# Substitutions in a minibinder against a Rhizobium CBS domain-containing protein

Target sequence: MQAKDIMTKNVIAIIPALNVRNAALLMRAKNISGLPVIGDDGEVCGILTEGDLMRRVGDNWVSSVNDAREHDGRHGLNTFVQIHSWSVGEAMNRNVISVPPDTDVGRIGTLMLAHRIKRVPVINDHRLVGIVSRRDLLNPIIDAPGQNIESEDDTIRLAVTARLATDLGFGNDQVEVTVKDRQVQVQGKLDSNIQRLAIRILVEGIQGVGGYIDQTTLLPSNVISFSTTSNGAR

Starting binder sequence: MSLKEEIHEQLRRMSELAYDIWEAMGRPYDPDDVIIYLEFPGESVKVFVMLPSQGYRPMDYEQARALLEEVKQ

Co-folded model of the target and the binder:
């Protein structure tokens, strides 16, 4: 399952010149928490989230409302104009994490966790073609209602996958997790037995796990020896 | 026309149209309260406007143009 299979295709986006107050209104009107920002080149140049707005407009927004109500409207007008002159371009996050349409869904979940983001633009040939939200990642789980054992196994698989990424730094490109009948199987290449032990402890600590099958292998190391001697053995 | 050129032209047209509506209505709200945004339905781009006087109902270009003609009557 890939980004293009689950993404929202009718993406709502804004421009840097838009007032941040109006971006907040749009987010509320559309019930969305993040907006891609389209630059002068027609490409995504940023993303604006509710978190970004809350940090920048909280105290100043309260001050603007109070000043606009003052009888001395000249001072209130100047403060109001200053707050209304805050642009999306000034508030947005310029470090946009995006994926191609053929990106595996598991990898998108790993990116969201690793970068602490909730929305990932989908870009093809410099064009915004979709956006994946955390809700979109849940839809495949919701849409598979007829498999109680598989549903329980899928819950375990997602929990293990998330914990491997957040706690141990292993993404879906390093390890593969499969679960059947509450038996967790992990495949992949590891650097050390400590990593192998850490995976076992993590997996066996997750609620609902019935067992663990270690199918990991250790990568050869060229730096194990004491005085720079390398065996080169695999 | 490139996607960049299409975005710029649609934004330009909608901005001018929003200004014309505001003028024709007798300037009933702060023009900074006008919201212009983009949607990407598949492989294309579409620009929308939301006006305070319309309760922030989204309008595409044709809908906004129809509003201007209605206000001018």

The site on this Rhizobium CBS domain-containing protein centered on the target strand from Val11 to Ile14. On one side lay a helix bearing Asn22, Leu25, Leu26 and Lys30; on the other were Ile38, Asp40, Asp41, Arg127 and Leu128. The 73-residue binder paired its first strand with the target strand, with its first helix and nearby loops alongside.

All structures and outcomes here were predicted computationally, and none was checked by experiment.

## Trial 1: S15I

Binder Ser15, in the first helix, had no consistent contact with the target. S15I underperformed the starting design in silico. The variant could not be placed reliably, and the contacts do not explain the loss.

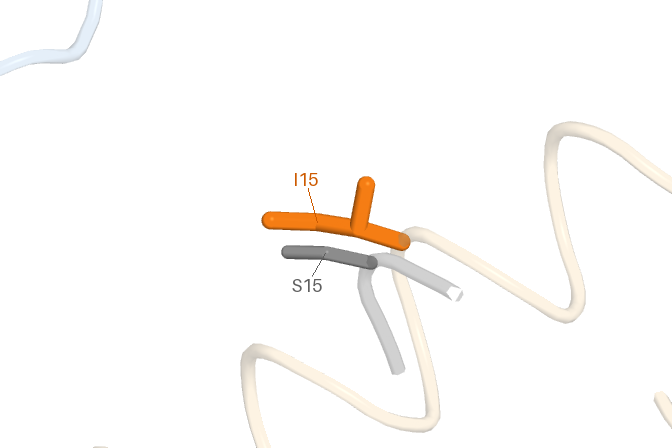
S15I, with no target residue near enough to draw; close-ups show old side chains in gray, new ones in orange and target residues in blue. Here and below, any dashes link polar atoms that lie close in one sampled model; the description keeps to bonds found in a majority of the models.

## Trial 2: D32E, Y37L, P41Q

The backbone of binder loop residue Asp32 hydrogen-bonded to target Asn22. In the binder's first strand, Tyr37 lay against target Ile12, Leu26 and Lys30, hydrogen-bonding to the lysine, while Pro41 grazed target Asn10. The variant came out behind in the prediction, with its pose uncertain. Losing the tyrosine's ring and hydroxyl is a plausible cause, though not isolated here.

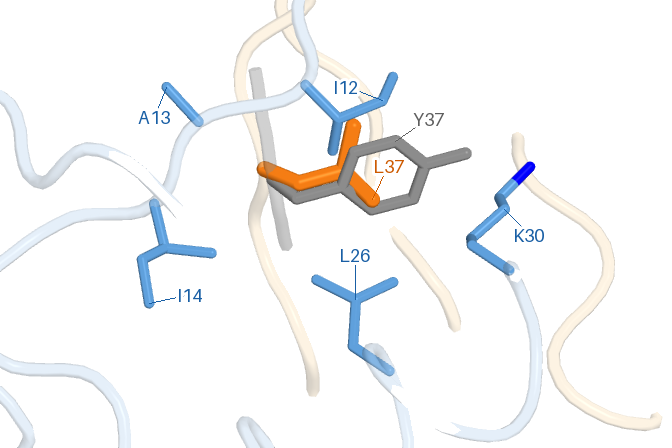
Y37L with target Ile12, Leu26 and Lys30.

## Trial 3: Y37R, E39P

Binder Tyr37 was replaced along with Glu39, a residue on the same strand that hydrogen-bonded to target Asn10 and touched Ile12. By the model, this variant was far less likely to bind. No dependable pose emerged. Arginine may be repelled by target Lys30, and proline may distort the pairing strand.

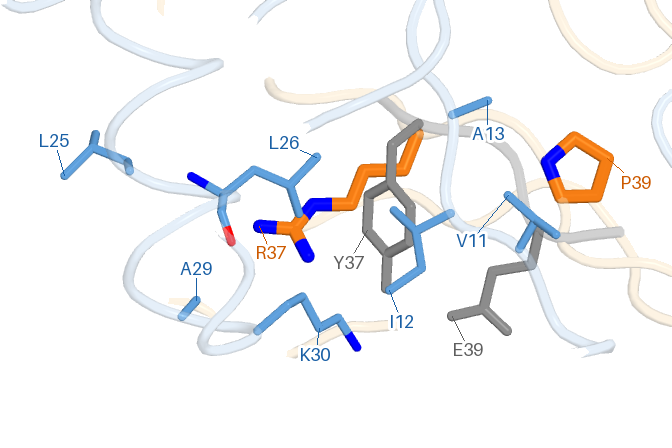
Y37R and E39P overlaid on the earlier pose, with target Ile12, Leu26 and Lys30.

## Trial 4: E43Y

Binder Glu43, in a loop, hydrogen-bonded through its backbone to target Arg127. E43Y underperformed in silico and left the placement unclear. Tyrosine could make the same backbone bond, so the cost may lie in removing a negative charge near the arginine.

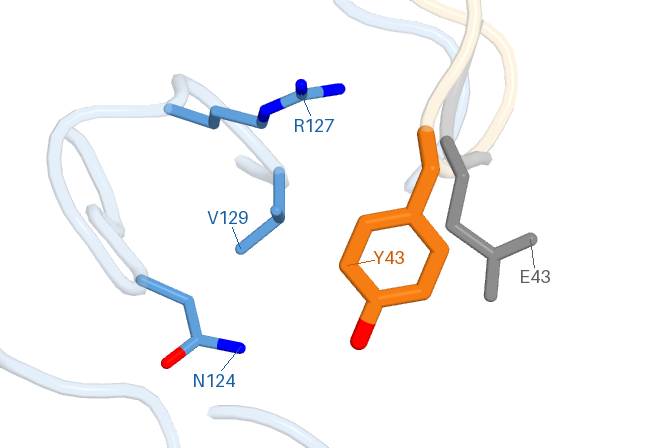
E43Y with target Asn124, Arg127 and Val129.

## Trial 5: F40P, Y56I, P58V

Binder Phe40 paired its backbone with target Val11 and rested against target Ala13, Ile38 and Leu128. Binder loop residues Tyr56 and Pro58 brushed target Leu25 and Lys30, respectively. The combination came out far behind in the prediction, without a reliable pose. F40P is the likeliest culprit, since proline lacks both the aromatic ring and the amide hydrogen used in strand pairing, but the others may have contributed.

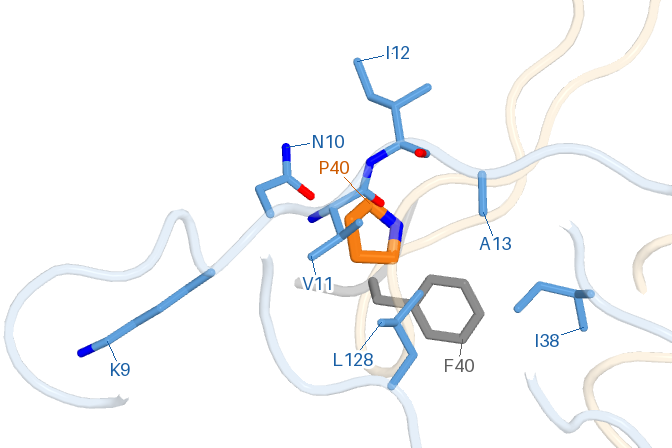
F40P overlaid on the earlier pose, with target Val11, Ala13, Ile38 and Leu128.

## Trial 6: E39K

This substitution reversed the charge of binder Glu39, beside target Asn10 and Ile12. The model rated it less likely to bind and could not settle its position. Lysine may be a poorer partner for target Asn10, or unwelcome near target Lys30.

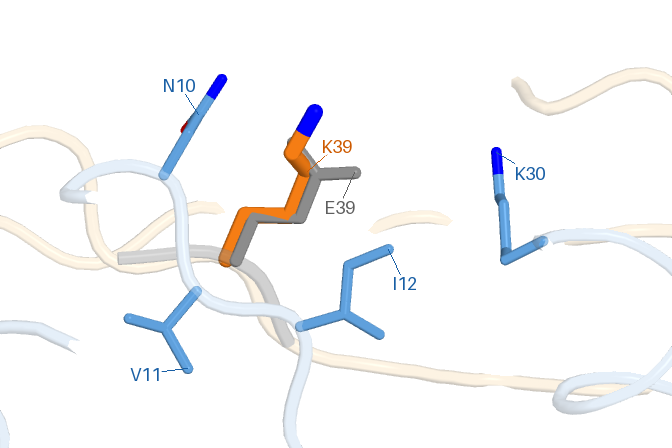
E39K with target Asn10, Ile12 and Lys30.

## Trial 7: K4E, D33I, Y37L

Binder Lys4, in the first helix, sat against target Asp40 and Asp41. Binder loop residue Asp33 formed a salt bridge with target Arg21, and binder Tyr37 covered target Ile12, Leu26 and Lys30. The variant underperformed badly in silico, yielding no trustworthy complex. Repulsion from the target aspartates and loss of the aromatic ring could both have mattered.

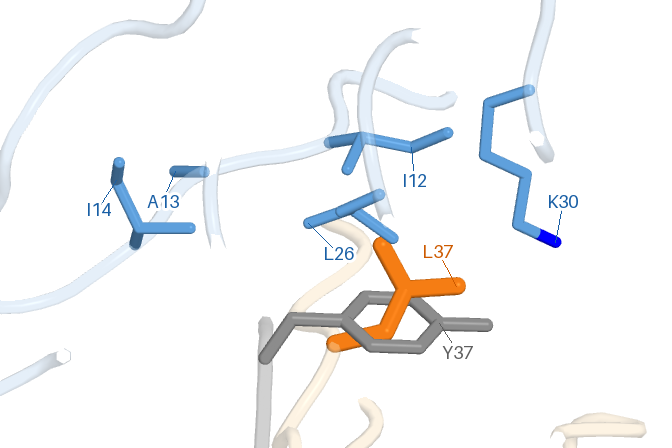
Y37L overlaid on the earlier pose, with target Ile12, Leu26 and Lys30.

## Trial 8: I35E, P41A

In the binder's first strand, Ile35 leaned on target Asn22 and Leu25, while Pro41 just reached target Asn10. The pair came out far behind in the prediction, and its contacts were unresolved. A carboxylate probably suits the hydrophobic target Leu25 poorly, although the effect of P41A cannot be separated.

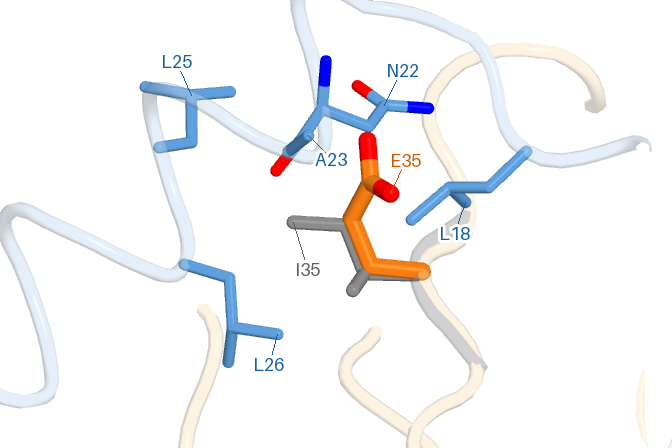
I35E overlaid on the earlier pose, with target Asn22, Leu25 and Leu26.

## Trial 9: Y37E

Here binder Tyr37, the partner of target Ile12, Leu26 and Lys30, was changed alone. Y37E was far less likely to bind, by the model, and had no well-defined pose. Glutamate could in principle pair with the lysine, so the result suggests that covering the hydrophobic surface mattered more than matching charge.

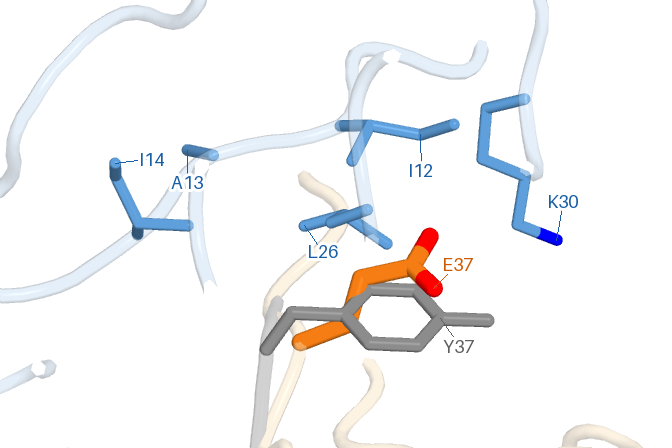
Y37E overlaid on the earlier pose, with target Ile12, Leu26 and Lys30.

## Trial 10: L3K

Binder Leu3, early in the first helix, rested against target Arg127. L3K underperformed in silico, leaving the starting sequence as the best design so far. The pose was uncertain, but lysine presumably traded nonpolar packing for repulsion from the arginine.

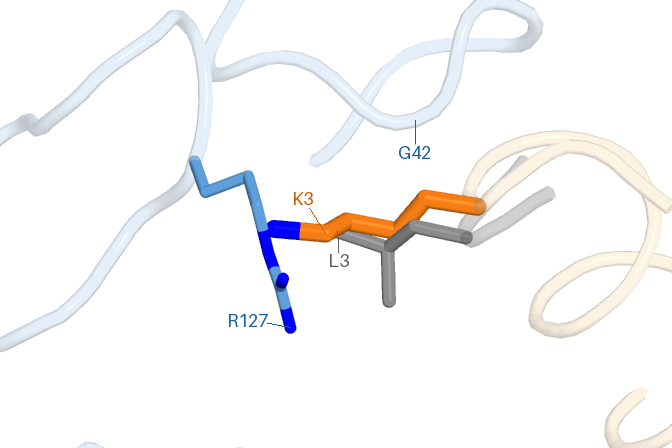
L3K overlaid on the earlier pose, with target Gly42 and Arg127.

## Trial 11: P31E, P41E

Binder Pro31, in a loop, made no lasting target contact, and Pro41 skimmed target Asn10. The variant came out far ahead in the prediction and became the best design so far.

Binder Glu31 still had no steady partner, Glu41 lightly touched target Lys9 and Asn10, and binder Glu39 lost its contact with target Ile12. These small changes hardly explain the gain. An acid near target Lys9 may have helped, or removing prolines may have relaxed the backbone; neither substitution was tested alone.

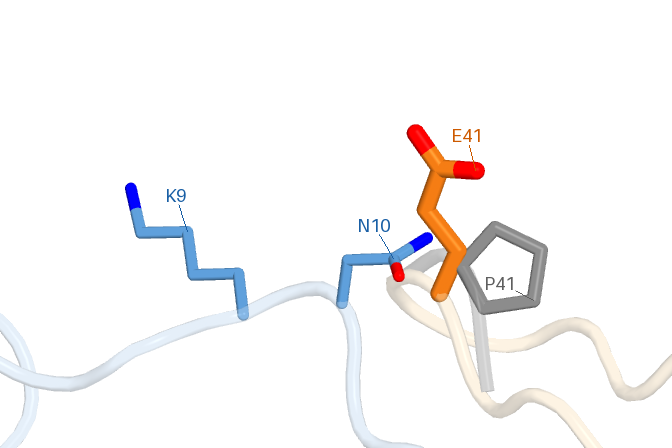
P41E with target Lys9 and Asn10.

## Trial 12: L11K, V34T, E43R

Binder Leu11, in the first helix, contacted target Ile15. The backbones of binder loop residues Val34 and Glu43 hydrogen-bonded to target Asn22 and Arg127, respectively. In silico, the variant greatly underperformed the best design so far.

Binder Lys11 still reached target Ile15, but the loop hydrogen bonds disappeared, as did a contact between binder Met50 and target Leu26. A charge against target Ile15, or an arginine facing target Arg127, could be responsible.

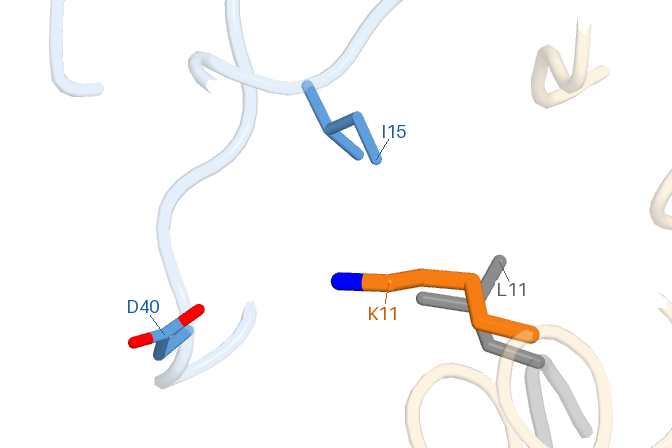
L11K with target Ile15 and Asp40.

## Trial 13: K4D, D32E, L38A

Binder Lys4 adjoined target Asp40 and Asp41, and the binder's Asp32 backbone now hydrogen-bonded to target Asn19 and Asn22. Binder Leu38, in the first strand, paired with the backbone of target Ala13 and nestled against Ala13 and Ile38. The model found this variant far less likely to bind and gave it no reliable placement. Charge repulsion and lost hydrophobic bulk are both reasonable explanations.

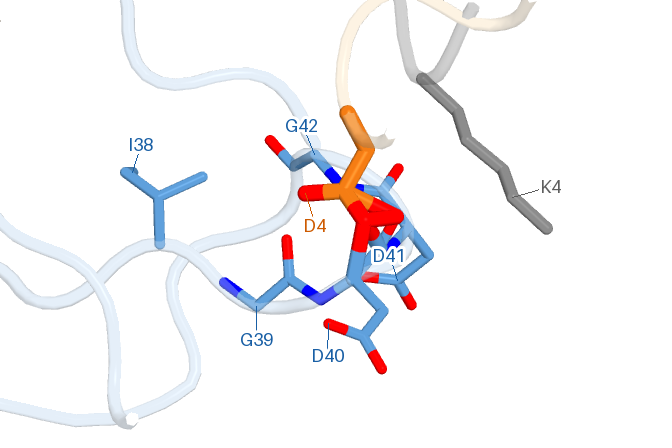
K4D with target Ile38, Asp40 and Asp41.

## Trial 14: M50L

Binder Met50 reached from the second strand to target Leu26. M50L came out behind in the prediction. Leucine kept no stable target contact, perhaps because its shorter, branched side chain could not span the gap.

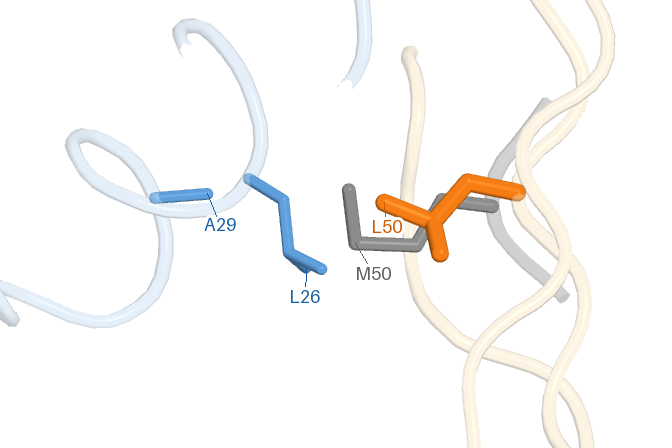
M50L with target Leu26 and Ala29.

## Trial 15: D33S

Binder Asp33 formed the loop's salt bridge with target Arg21. D33S outperformed the best design so far in silico and was carried forward. Serine gave up the bridge and only grazed target Asn22, so the contacts do not explain the gain. An exposed salt bridge often contributes little, and serine may have suited the loop's shape better.

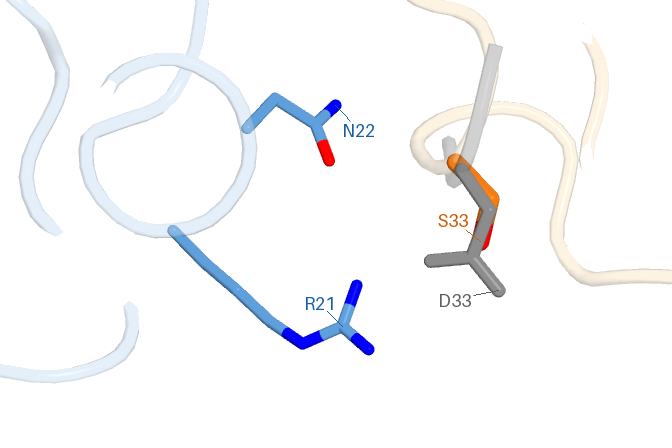
D33S with target Arg21 and Asn22.

## Trial 16: I35A

Binder Ile35 lay across target Asn22 and Leu25. With alanine there, the design was far less likely to bind, by the model.

Ala35 retained target Asn22 but lost Leu25. Binder Asp32 also lost its bond to target Asn19, and binder Glu39 let go of target Asn10, although binder Met50 picked up target Ala29. The isoleucine's bulk probably helped seat the whole strand.

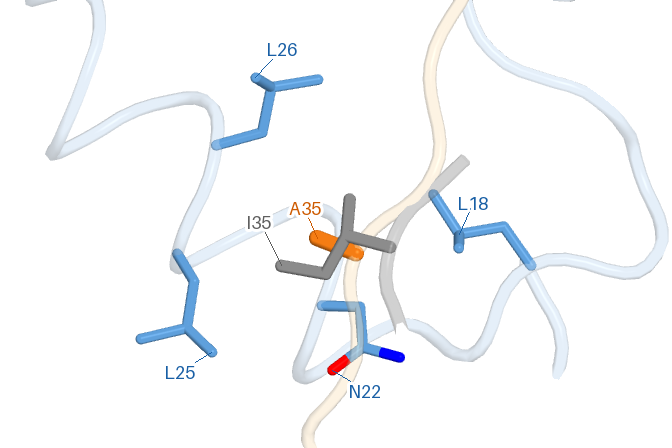
I35A with target Asn22, Leu25 and Leu26.

## Trial 17: V34T, P58S, R65K

Binder Val34 hydrogen-bonded through its backbone to target Asn22, binder Pro58 brushed target Lys30, and Arg65, in the binder's second helix, had no regular target contact. The combination came out ahead in the prediction and was kept.

Thr34 preserved the backbone bond, Ser58 hydrogen-bonded to target Lys30, and binder Glu41 settled against target Asn10. The serine's new bond is a plausible source of the gain, but the substitutions were not tested separately.

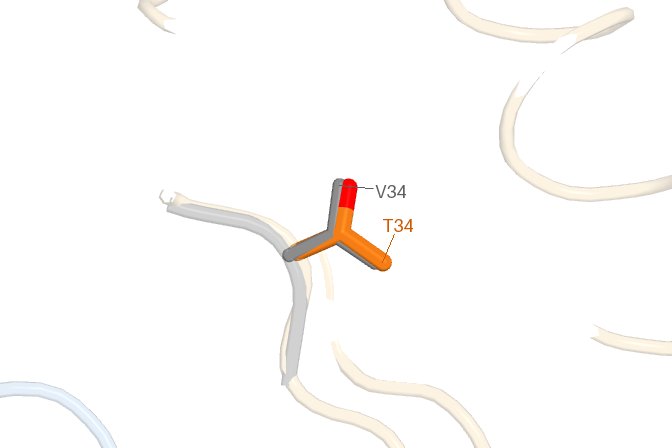
V34T with the old binder overlaid on the new pose and no target residue near enough to draw.

## The final design and what the target wants

The best design overall carried P31E, D33S, V34T, P41E, P58S and R65K. It far outperformed the start in silico, and its interface was predicted with confidence.

Final binder sequence: MSLKEEIHEQLRRMSELAYDIWEAMGRPYDEDSTIIYLEFEGESVKVFVMLPSQGYRSMDYEQAKALLEEVKQ

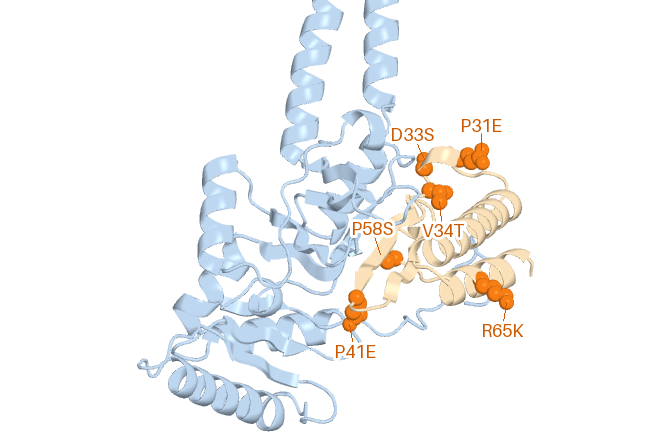
The final complex, with the target in pale blue, the binder in pale orange and side chains that differ from the start as orange spheres.

The predictions favor a binder strand whose Leu38 and Phe40 pair with target Ala13 and Val11 while supplying large hydrophobic side chains. Single substitutions argue most clearly for a bulky aliphatic residue at binder position 35, against target Leu25, and tyrosine at 37, across target Ile12, Leu26 and Lys30.

Around that core, they favor the reach of binder Met50 toward target Leu26, binder Leu3 and Glu43 beside target Arg127, and glutamate over lysine at binder position 39. The binder loop at 32 to 34 engaged target Asn19 and Asn22 through its backbone, and serine was preferred to the salt-bridging aspartate at 33. Support for binder Lys4, Leu11, Glu31, Glu41 and Ser58 is less direct, as it is for Leu38 and Phe40, because it came from combined substitutions.

The changes to avoid, by these predictions, are putting proline in the pairing strand, shrinking or charging its hydrophobic side chains, and placing like charges opposite target Asp40, Asp41, Lys30 or Arg127.